An arginine touched by three heavy-chain residues at once stood out in the arginine-rich, mostly helical site on the target, the type I-E CRISPR-associated protein Cse2/CasB from Enterobacterales. The binder was an antibody Fv, numbered sequentially along each chain. All structures and binding effects here are model predictions, and experiments might show something different.

Target sequence: MANTADFLVITKDDAKKINDWFDGLQNRHGTPGNGRARRAELRRAKQPPYGVLTCQGYHDLAGKLAARLTQEHHIVALAMFVSVAAHAEKNMLKTSFAAQLGEKQGGDRPFLSPLRFERLQRAQTPEELHRQLFRAVQIRGEAGVNLPSLADGIFLWVEEWQARQENRAPNLHPLRRNAVRWACEYARASQNITPDEPDTTETSTTASDKE

Starting design: VH: EVKLEESGGGLVQPGGSMKLSCAASGFNFSLFEMDWVRQSPEKGLEWVAEIDINVGTPAIHYAESVKGRFTVSRDDSKSSVYLQMNSLRAEDTGIYYCSGEDLKYWGQGTLVTVSA VL: QVVLTQSPGIMSASPGEKVTITCSASSSVDRIYWFQQKPGTSPKLWIYSTSNLMSGVPARFRGSGSGTSYSLTISRMEAEDAATYYCQQFLNNIWTFGGGTKLEIK

Backbone model:
Amino acid sequence: MANTADFLVITKDDAKKINDWFDGLQNRHGTPGNGRARRAELRRAKQPPYGVLTCQGYHDLAGKLAARLTQEHHIVALAMFVSVAAHAEKNMLKTSFAAQLGEKQGGDRPFLSPLRFERLQRAQTPEELHRQLFRAVQIRGEAGVNLPSLADGIFLWVEEWQARQENRAPNLHPLRRNAVRWACEYARASQNITPDEPDTTETSTTASDKE
Amino acid sequence: EVKLEESGGGLVQPGGSMKLSCAASGFNFSLFEMDWVRQSPEKGLEWVAEIDINVGTPAIHYAESVKGRFTVSRDDSKSSVYLQMNSLRAEDTGIYYCSGEDLKYWGQGTLVTVSA
Amino acid sequence: QVVLTQSPGIMSASPGEKVTITCSASSSVDRIYWFQQKPGTSPKLWIYSTSNLMSGVPARFRGSGSGTSYSLTISRMEAEDAATYYCQQFLNNIWTFGGGTKLEIK
């Protein structure tokens, strides 16, 4: 775990494509096209997370990702990621998504309270997970979220959910399962900030060290 | 400043109906679940119902003691949560609180008395 | 379904005395929350996730425990600590409260 790869399901190339796709939705760096209109369409899609399947913003990303991530069994994960990501304000890459939920917000409380993190971890259906992730992204607000890290977690979660539906054992070693990874990252972030002092990037760096 | 204000309580006969309301302000209501919790001298605090956020179909959960008789709902445009109580029984008597953000915020409560 | 049993139901303590209130779960739980309630007021979340004090809670309060056994401790009782304390847990989308412990000042 301490020296694990950055991702368990997506590749670094997939991560770059996710980053470029999101920048395009925000019209960053003078990118031509209808990025803001794409983002608006995604945000108003009905019946989340599945409504994005008819949106051009979804198909733009699906067309860029590795073919294995756009297969029928990954459609739920990709739709969920796109639906949630359209509500993110910023792609913040310094710490993992789960660590970001544990970071302190103005004192002694993490962005996502331990009880809310527990609810996220106990989601049993894609619709329930989507609801919890939507809340988490909105609570982060302007602080932003790590979109490739979020995507990797969603793909892994959906794969594990499908295994349960099919009565199969999960594919990965127990320490590499999504719930364990998210719990470890959240706990490290939430335990490393001194309660009554202004936070610094050194605290965040210490929390993300691989040892 | 967070404020939750319950209303709609009063005296009702067994078998009757009543609707409670809770108006919220001072926090991002649409991002948090809302709960009803009641209190009586005999049973202390008892959770009644929860309604989660409006993303797709909101998740709703009830205590077994009220399932089928009570209905919780929310209106995010009014920052309000409601509890429709039907087929009321004497054991439903108590102070009804609305609460939010994992029971962090509480209103002052509204008294419901079910008595012949 | 988890049942929380608090002990004692009622207790008194003199100023300066150490107070311990217990909360036993019928099956293992991950964490317990504690609420303080004074007469005529709404409950207040006091301790979250077993051991974390809410903002404004005096440092003399401590929460601890794991599995089926949890406690709230006041290292040195003060008059303002007289209240009813409830433990609480959340599992399978159900909130459950303990029966309460009424703490009185002698």

That arginine, Arg135, met heavy-chain Leu31, Asp52 and Ile53. Target Arg116 and Arg119 paired with other heavy-chain carboxylates, while light-chain aromatic residues lay against target Pro114 and Leu115. Each variant was built on the best design so far and compared with it.

## Heavy-chain D52I

Predicted affinity decreased sharply with D52I in CDR-H2. Asp52 had formed salt bridges with target Arg131 and Arg135, and the variant gave no reliable bound structure. Isoleucine cannot balance either charge, which probably explained the loss.

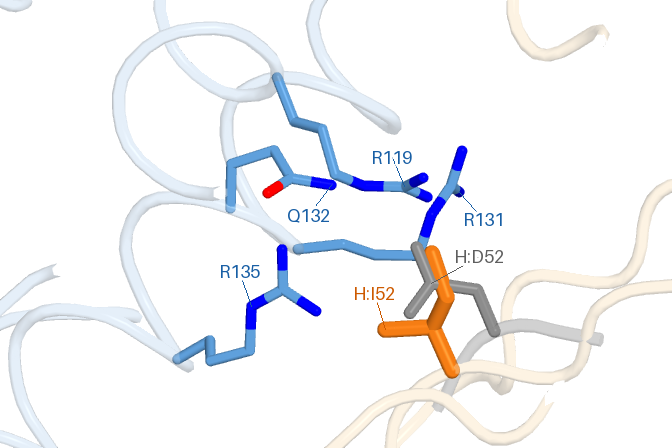
Heavy-chain D52I is shown with target Arg119, Arg131, Gln132 and Arg135, with the old side chain gray, the new one orange and target residues blue. In every panel, a dashed line is a polar contact in that particular model; some don't hold up in repeat predictions, and the text doesn't count them.

## Heavy-chain L31D

The calculation strongly disfavored L31D in CDR-H1. Leu31 had rested against target Gln138 and hydrogen-bonded to Arg135 through its backbone. With aspartate, the complex could not be modelled with confidence. A short, charged side chain may have been a poor substitute for leucine's nonpolar surface, despite the arginines nearby.

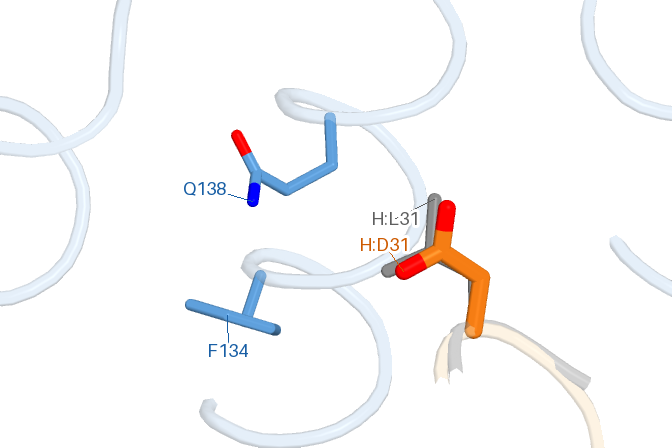
Heavy-chain L31D, laid onto the earlier design's pose, is shown with target Phe134 and Gln138.

## Heavy-chain L31E

L31E came out far behind in the prediction. Glutamate reaches one carbon farther than aspartate, yet it too left the binding mode uncertain. This suggested that extra length could not make a carboxylate suit the spot beside target Gln138.

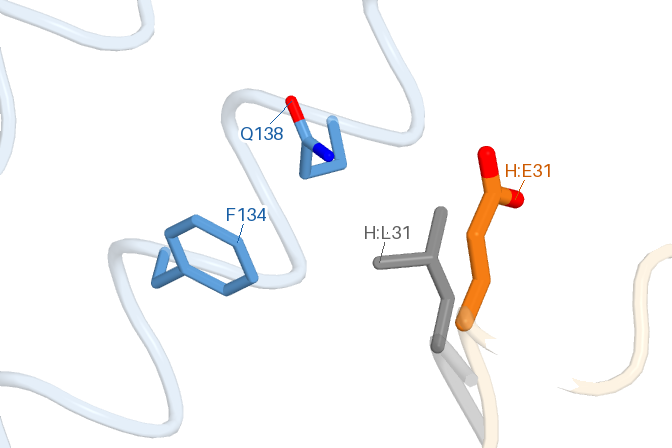
Heavy-chain L31E is shown with target Phe134 and Gln138.

## Heavy-chain L31A and F32Y, light-chain S55T

Together, heavy-chain L31A and F32Y and light-chain S55T were expected to hurt binding badly. Leu31 had contacted target Gln138, Phe32 had lain against Arg116 and Ile139, and Ser55 in CDR-L2 had only grazed Asp108. No dependable complex emerged. Trimming the leucine or adding a hydroxyl near Ile139 could have spoiled the fit, but no replacement could be blamed individually.

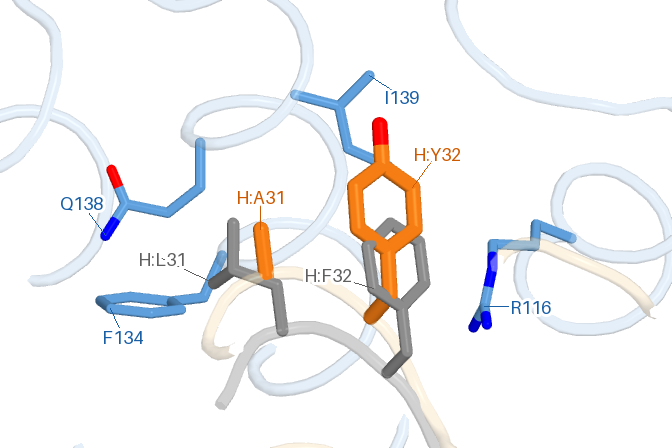
Heavy-chain L31A and F32Y are shown with target Arg116, Phe134, Gln138 and Ile139.

## Heavy-chain V55Q

With V55Q in CDR-H2, predicted affinity fell steeply. Val55 had sat against target Phe134, and the variant could not be placed reliably. A compact hydrocarbon probably suited that aromatic ring better than a longer, flexible amide. The starting design remained the best design so far.

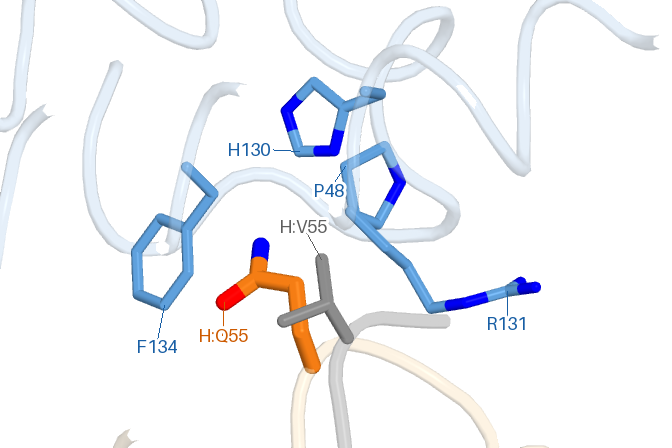
Heavy-chain V55Q is shown with target Pro48, His130, Arg131 and Phe134.

## Heavy-chain D102Q, light-chain F90L and N93F

Predicted affinity increased with heavy-chain D102Q plus light-chain F90L and N93F, and all three were carried forward. In CDR-H3, Asp102 had formed salt bridges with target Arg116 and Arg119, whereas Gln102 lay against Leu115 and Arg119. In CDR-L3, Leu90 lost phenylalanine's contacts with Leu115 and Arg119 but kept the backbone hydrogen bond to Arg122. Phe93 rested on target Glu128, which asparagine had hardly reached.

The binder also shifted. Heavy-chain Asp52 traded its salt bridge with Arg131 for one with Arg119, heavy-chain Glu33 gained one with Arg135, and light-chain Arg31 met Glu118. The benefit may have come from this rearrangement, and it could not be assigned to one replacement.

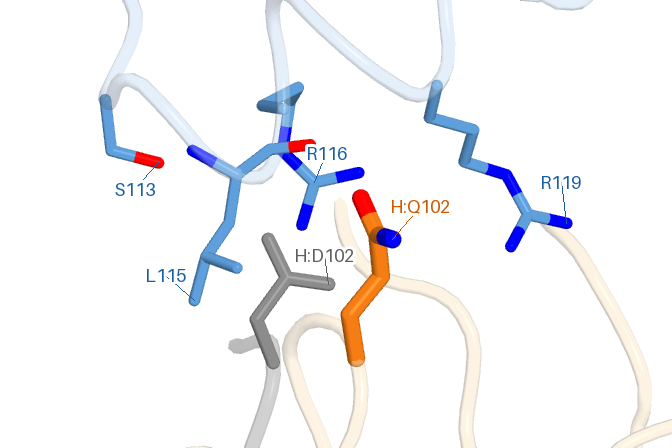
Heavy-chain D102Q is shown with target Ser113, Leu115, Arg116 and Arg119.

## Light-chain L91Q

L91Q in CDR-L3 left predicted affinity essentially unchanged and was not kept. Neither side chain touched the target consistently, which probably explained why a change in polarity mattered little, even though the binder moved.

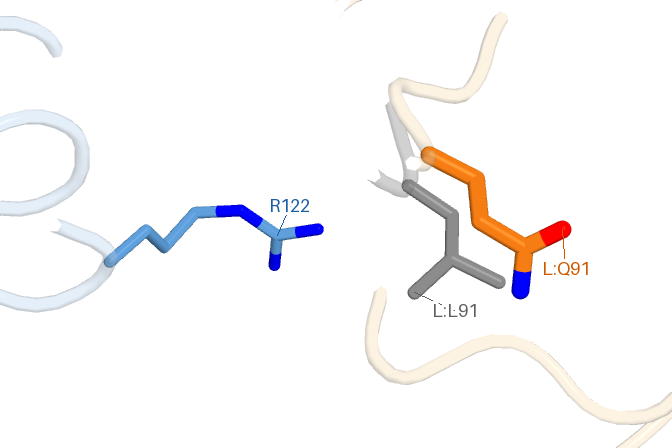
Light-chain L91Q is shown with target Arg122.

## Light-chain Y33L

Y33L in CDR-L1 was disfavored by the calculation. Tyr33 had hydrogen-bonded to target Glu118, while leucine, shorter and without a hydroxyl, made no lasting contact. The binder shifted, bringing heavy-chain Phe32 against target Thr200 and heavy-chain Lys104 against Pro198. These contacts apparently did not make up for the lost bond.

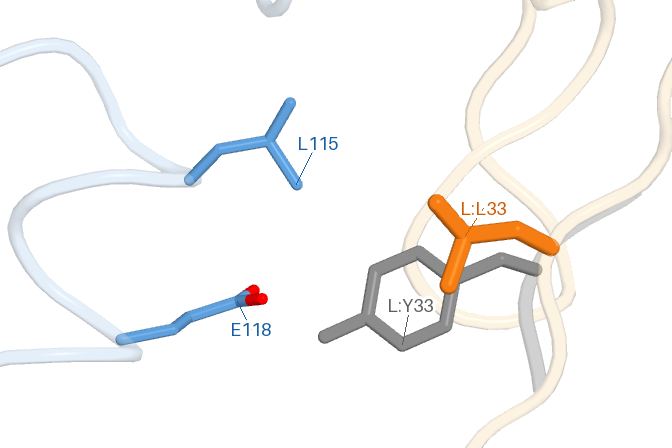
Light-chain Y33L is shown with target Leu115 and Glu118.

## Heavy-chain I53T

A large decrease in predicted affinity followed I53T in CDR-H2. Ile53 had nestled against target Arg131 and Arg135, and threonine yielded no trustworthy binding mode. Arginine has a hydrocarbon stem as well as a charged tip, and the smaller, more polar threonine may have covered those stems poorly.

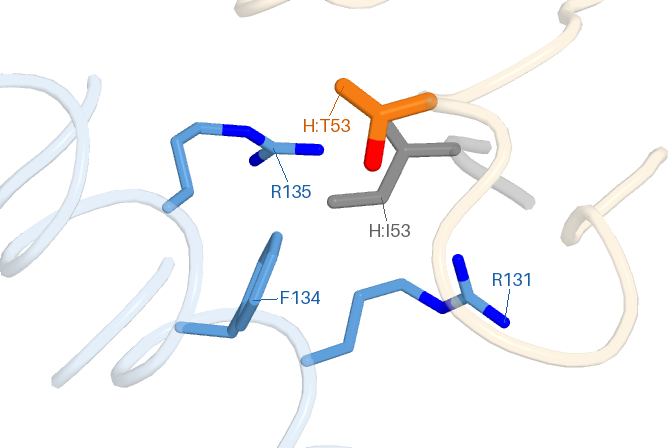
Heavy-chain I53T is shown with target Arg131, Phe134 and Arg135.

## Heavy-chain K104Q

K104Q in CDR-H3 came out ahead in the prediction and joined the best design so far. Lys104 had only brushed target Leu115, whereas glutamine settled against it. Heavy-chain Gln102 also gained a hydrogen bond to the Leu115 backbone. A neutral side chain plausibly let the loop sit closer to this nonpolar residue on a positively charged surface.

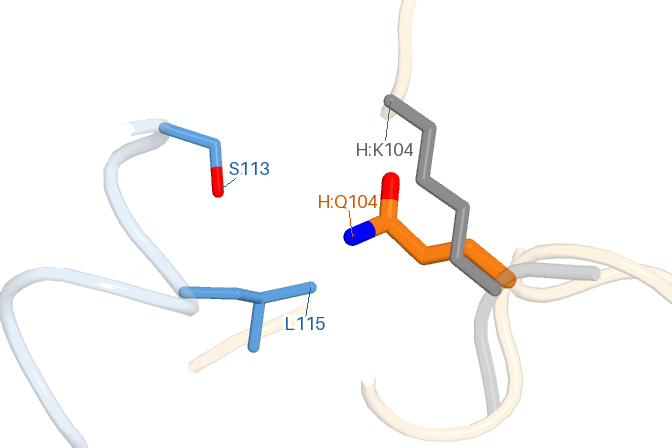
Heavy-chain K104Q is shown with target Ser113 and Leu115.

## Heavy-chain P58A

P58A in CDR-H2 made no clear difference to the prediction and was set aside. Proline and alanine each made only glancing contact with target Arg131, so the rigid ring seemed dispensable.

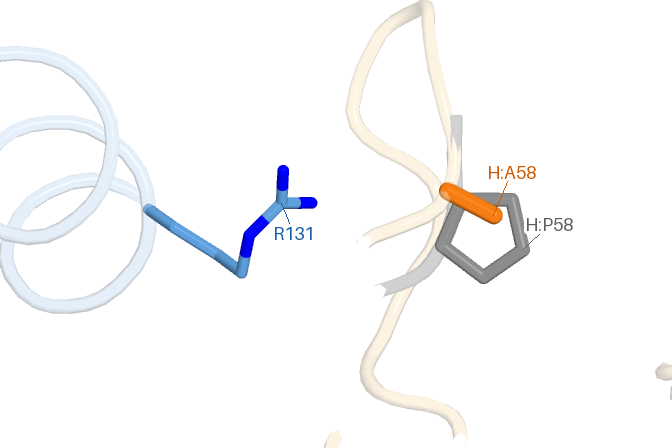
Heavy-chain P58A is shown with target Arg131.

## Heavy-chain D52I in a new background

Applied to the best design so far, D52I was expected to hurt binding. Asp52 had bridged target Arg119 and Arg135 and lain against Arg131, while isoleucine only skimmed Arg119, Arg131 and Gln132.

The binder moved, and heavy-chain Glu33 lost its salt bridges with Arg116 and Arg135, while Gln102 lost its bond to Leu115. New contacts, including a salt bridge from heavy-chain Glu101 to Arg135, apparently fell short. The penalty was milder than before, but both backgrounds pointed to a preference for the carboxylate.

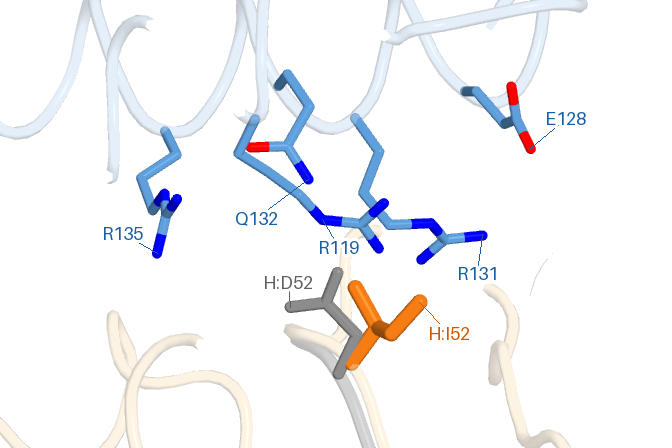
Heavy-chain D52I is shown with target Arg119, Glu128, Arg131, Gln132 and Arg135.

## Light-chain W95R

The calculation favored W95R in CDR-L3, and it was carried forward. Trp95 had scarcely touched target Arg119, and arginine put a like charge near it. Heavy-chain Asp52 gained a hydrogen bond to target Gln132, but heavy-chain Glu33 lost its salt bridges with Arg116 and Arg119. These contacts did not readily explain the improvement.

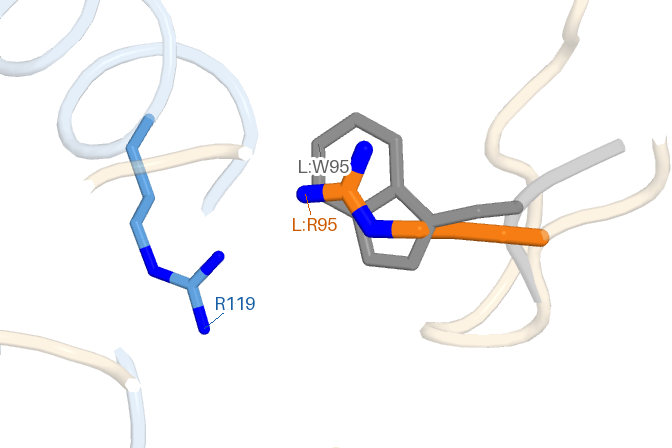
Light-chain W95R is shown with target Arg119.

## Heavy-chain L31Y

Predicted affinity decreased with L31Y. The Leu31 backbone had hydrogen-bonded to target Arg116 and Arg135. Tyrosine lost the Arg116 bond, although it kept the other contacts, bonded to the Gln138 backbone and reached Ile139. Alongside the acidic variants, this suggested that a medium-sized nonpolar side chain positioned the loop best.

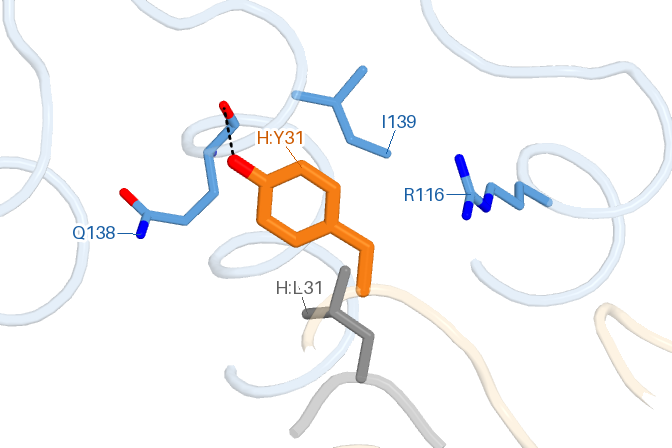
Heavy-chain L31Y is shown with target Arg116, Gln138 and Ile139.

## Light-chain D30N

D30N in CDR-L1 came out about level in the prediction and was not adopted. Asp30 had formed a salt bridge with target Arg122, while asparagine had no persistent contact. Heavy-chain Gln102 gained a hydrogen bond to Arg122, which may have offset the loss.

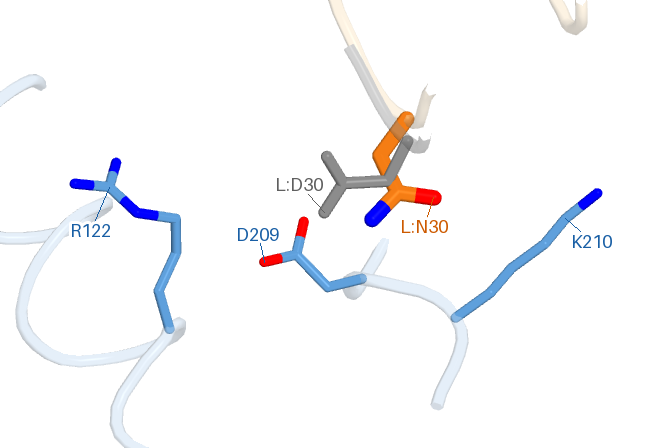
Light-chain D30N is shown with target Arg122, Asp209 and Lys210.

## The resulting design

The best design overall carried heavy-chain D102Q and K104Q with light-chain F90L, N93F and W95R. It came out far ahead of the start in the prediction, with a confidently modelled interface.

Final design: VH: EVKLEESGGGLVQPGGSMKLSCAASGFNFSLFEMDWVRQSPEKGLEWVAEIDINVGTPAIHYAESVKGRFTVSRDDSKSSVYLQMNSLRAEDTGIYYCSGEQLQYWGQGTLVTVSA VL: QVVLTQSPGIMSASPGEKVTITCSASSSVDRIYWFQQKPGTSPKLWIYSTSNLMSGVPARFRGSGSGTSYSLTISRMEAEDAATYYCQQLLNFIRTFGGGTKLEIK

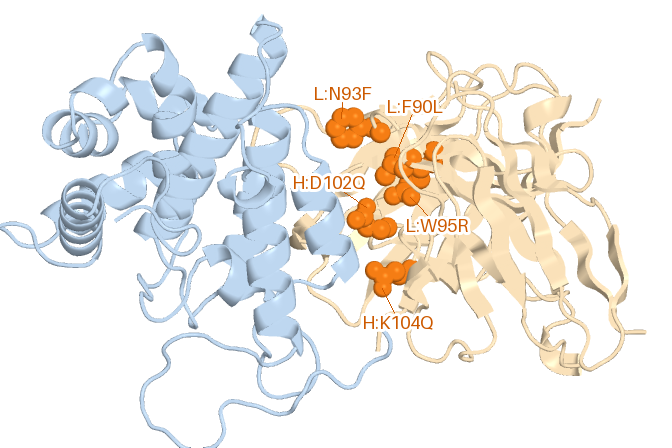
The final complex is shown with the target pale blue, the binder pale orange and side chains that differ from the start as orange spheres.

## What the target wanted

In the heavy chain, the predictions favored a carboxylate at position 52, between target Arg119 and Arg135, with nonpolar residues around it: Ile53 on Arg131 and Arg135, Val55 on Phe134, and Leu31 beside Gln138. Glu50 and Glu101 made further salt bridges with Arg119 and Arg116, though neither was varied. Near target Leu115, neutral Gln104 was preferred to lysine.

In the light chain, the calculation favored Tyr33 as a hydrogen-bond donor to target Glu118. Leu90 and Phe93 were supported only as a group with heavy-chain Gln102, and the advantage of Arg95 remained unexplained. Light-chain positions 30 and 91 and heavy-chain position 58 tolerated the replacements tried.

The predictions argued against acids or tyrosine at heavy-chain position 31, the polar replacements at 53 and 55, and removing the charge at 52. On this arginine-rich surface, they favored well-placed carboxylates with close nonpolar contact around them over simply adding negative charge.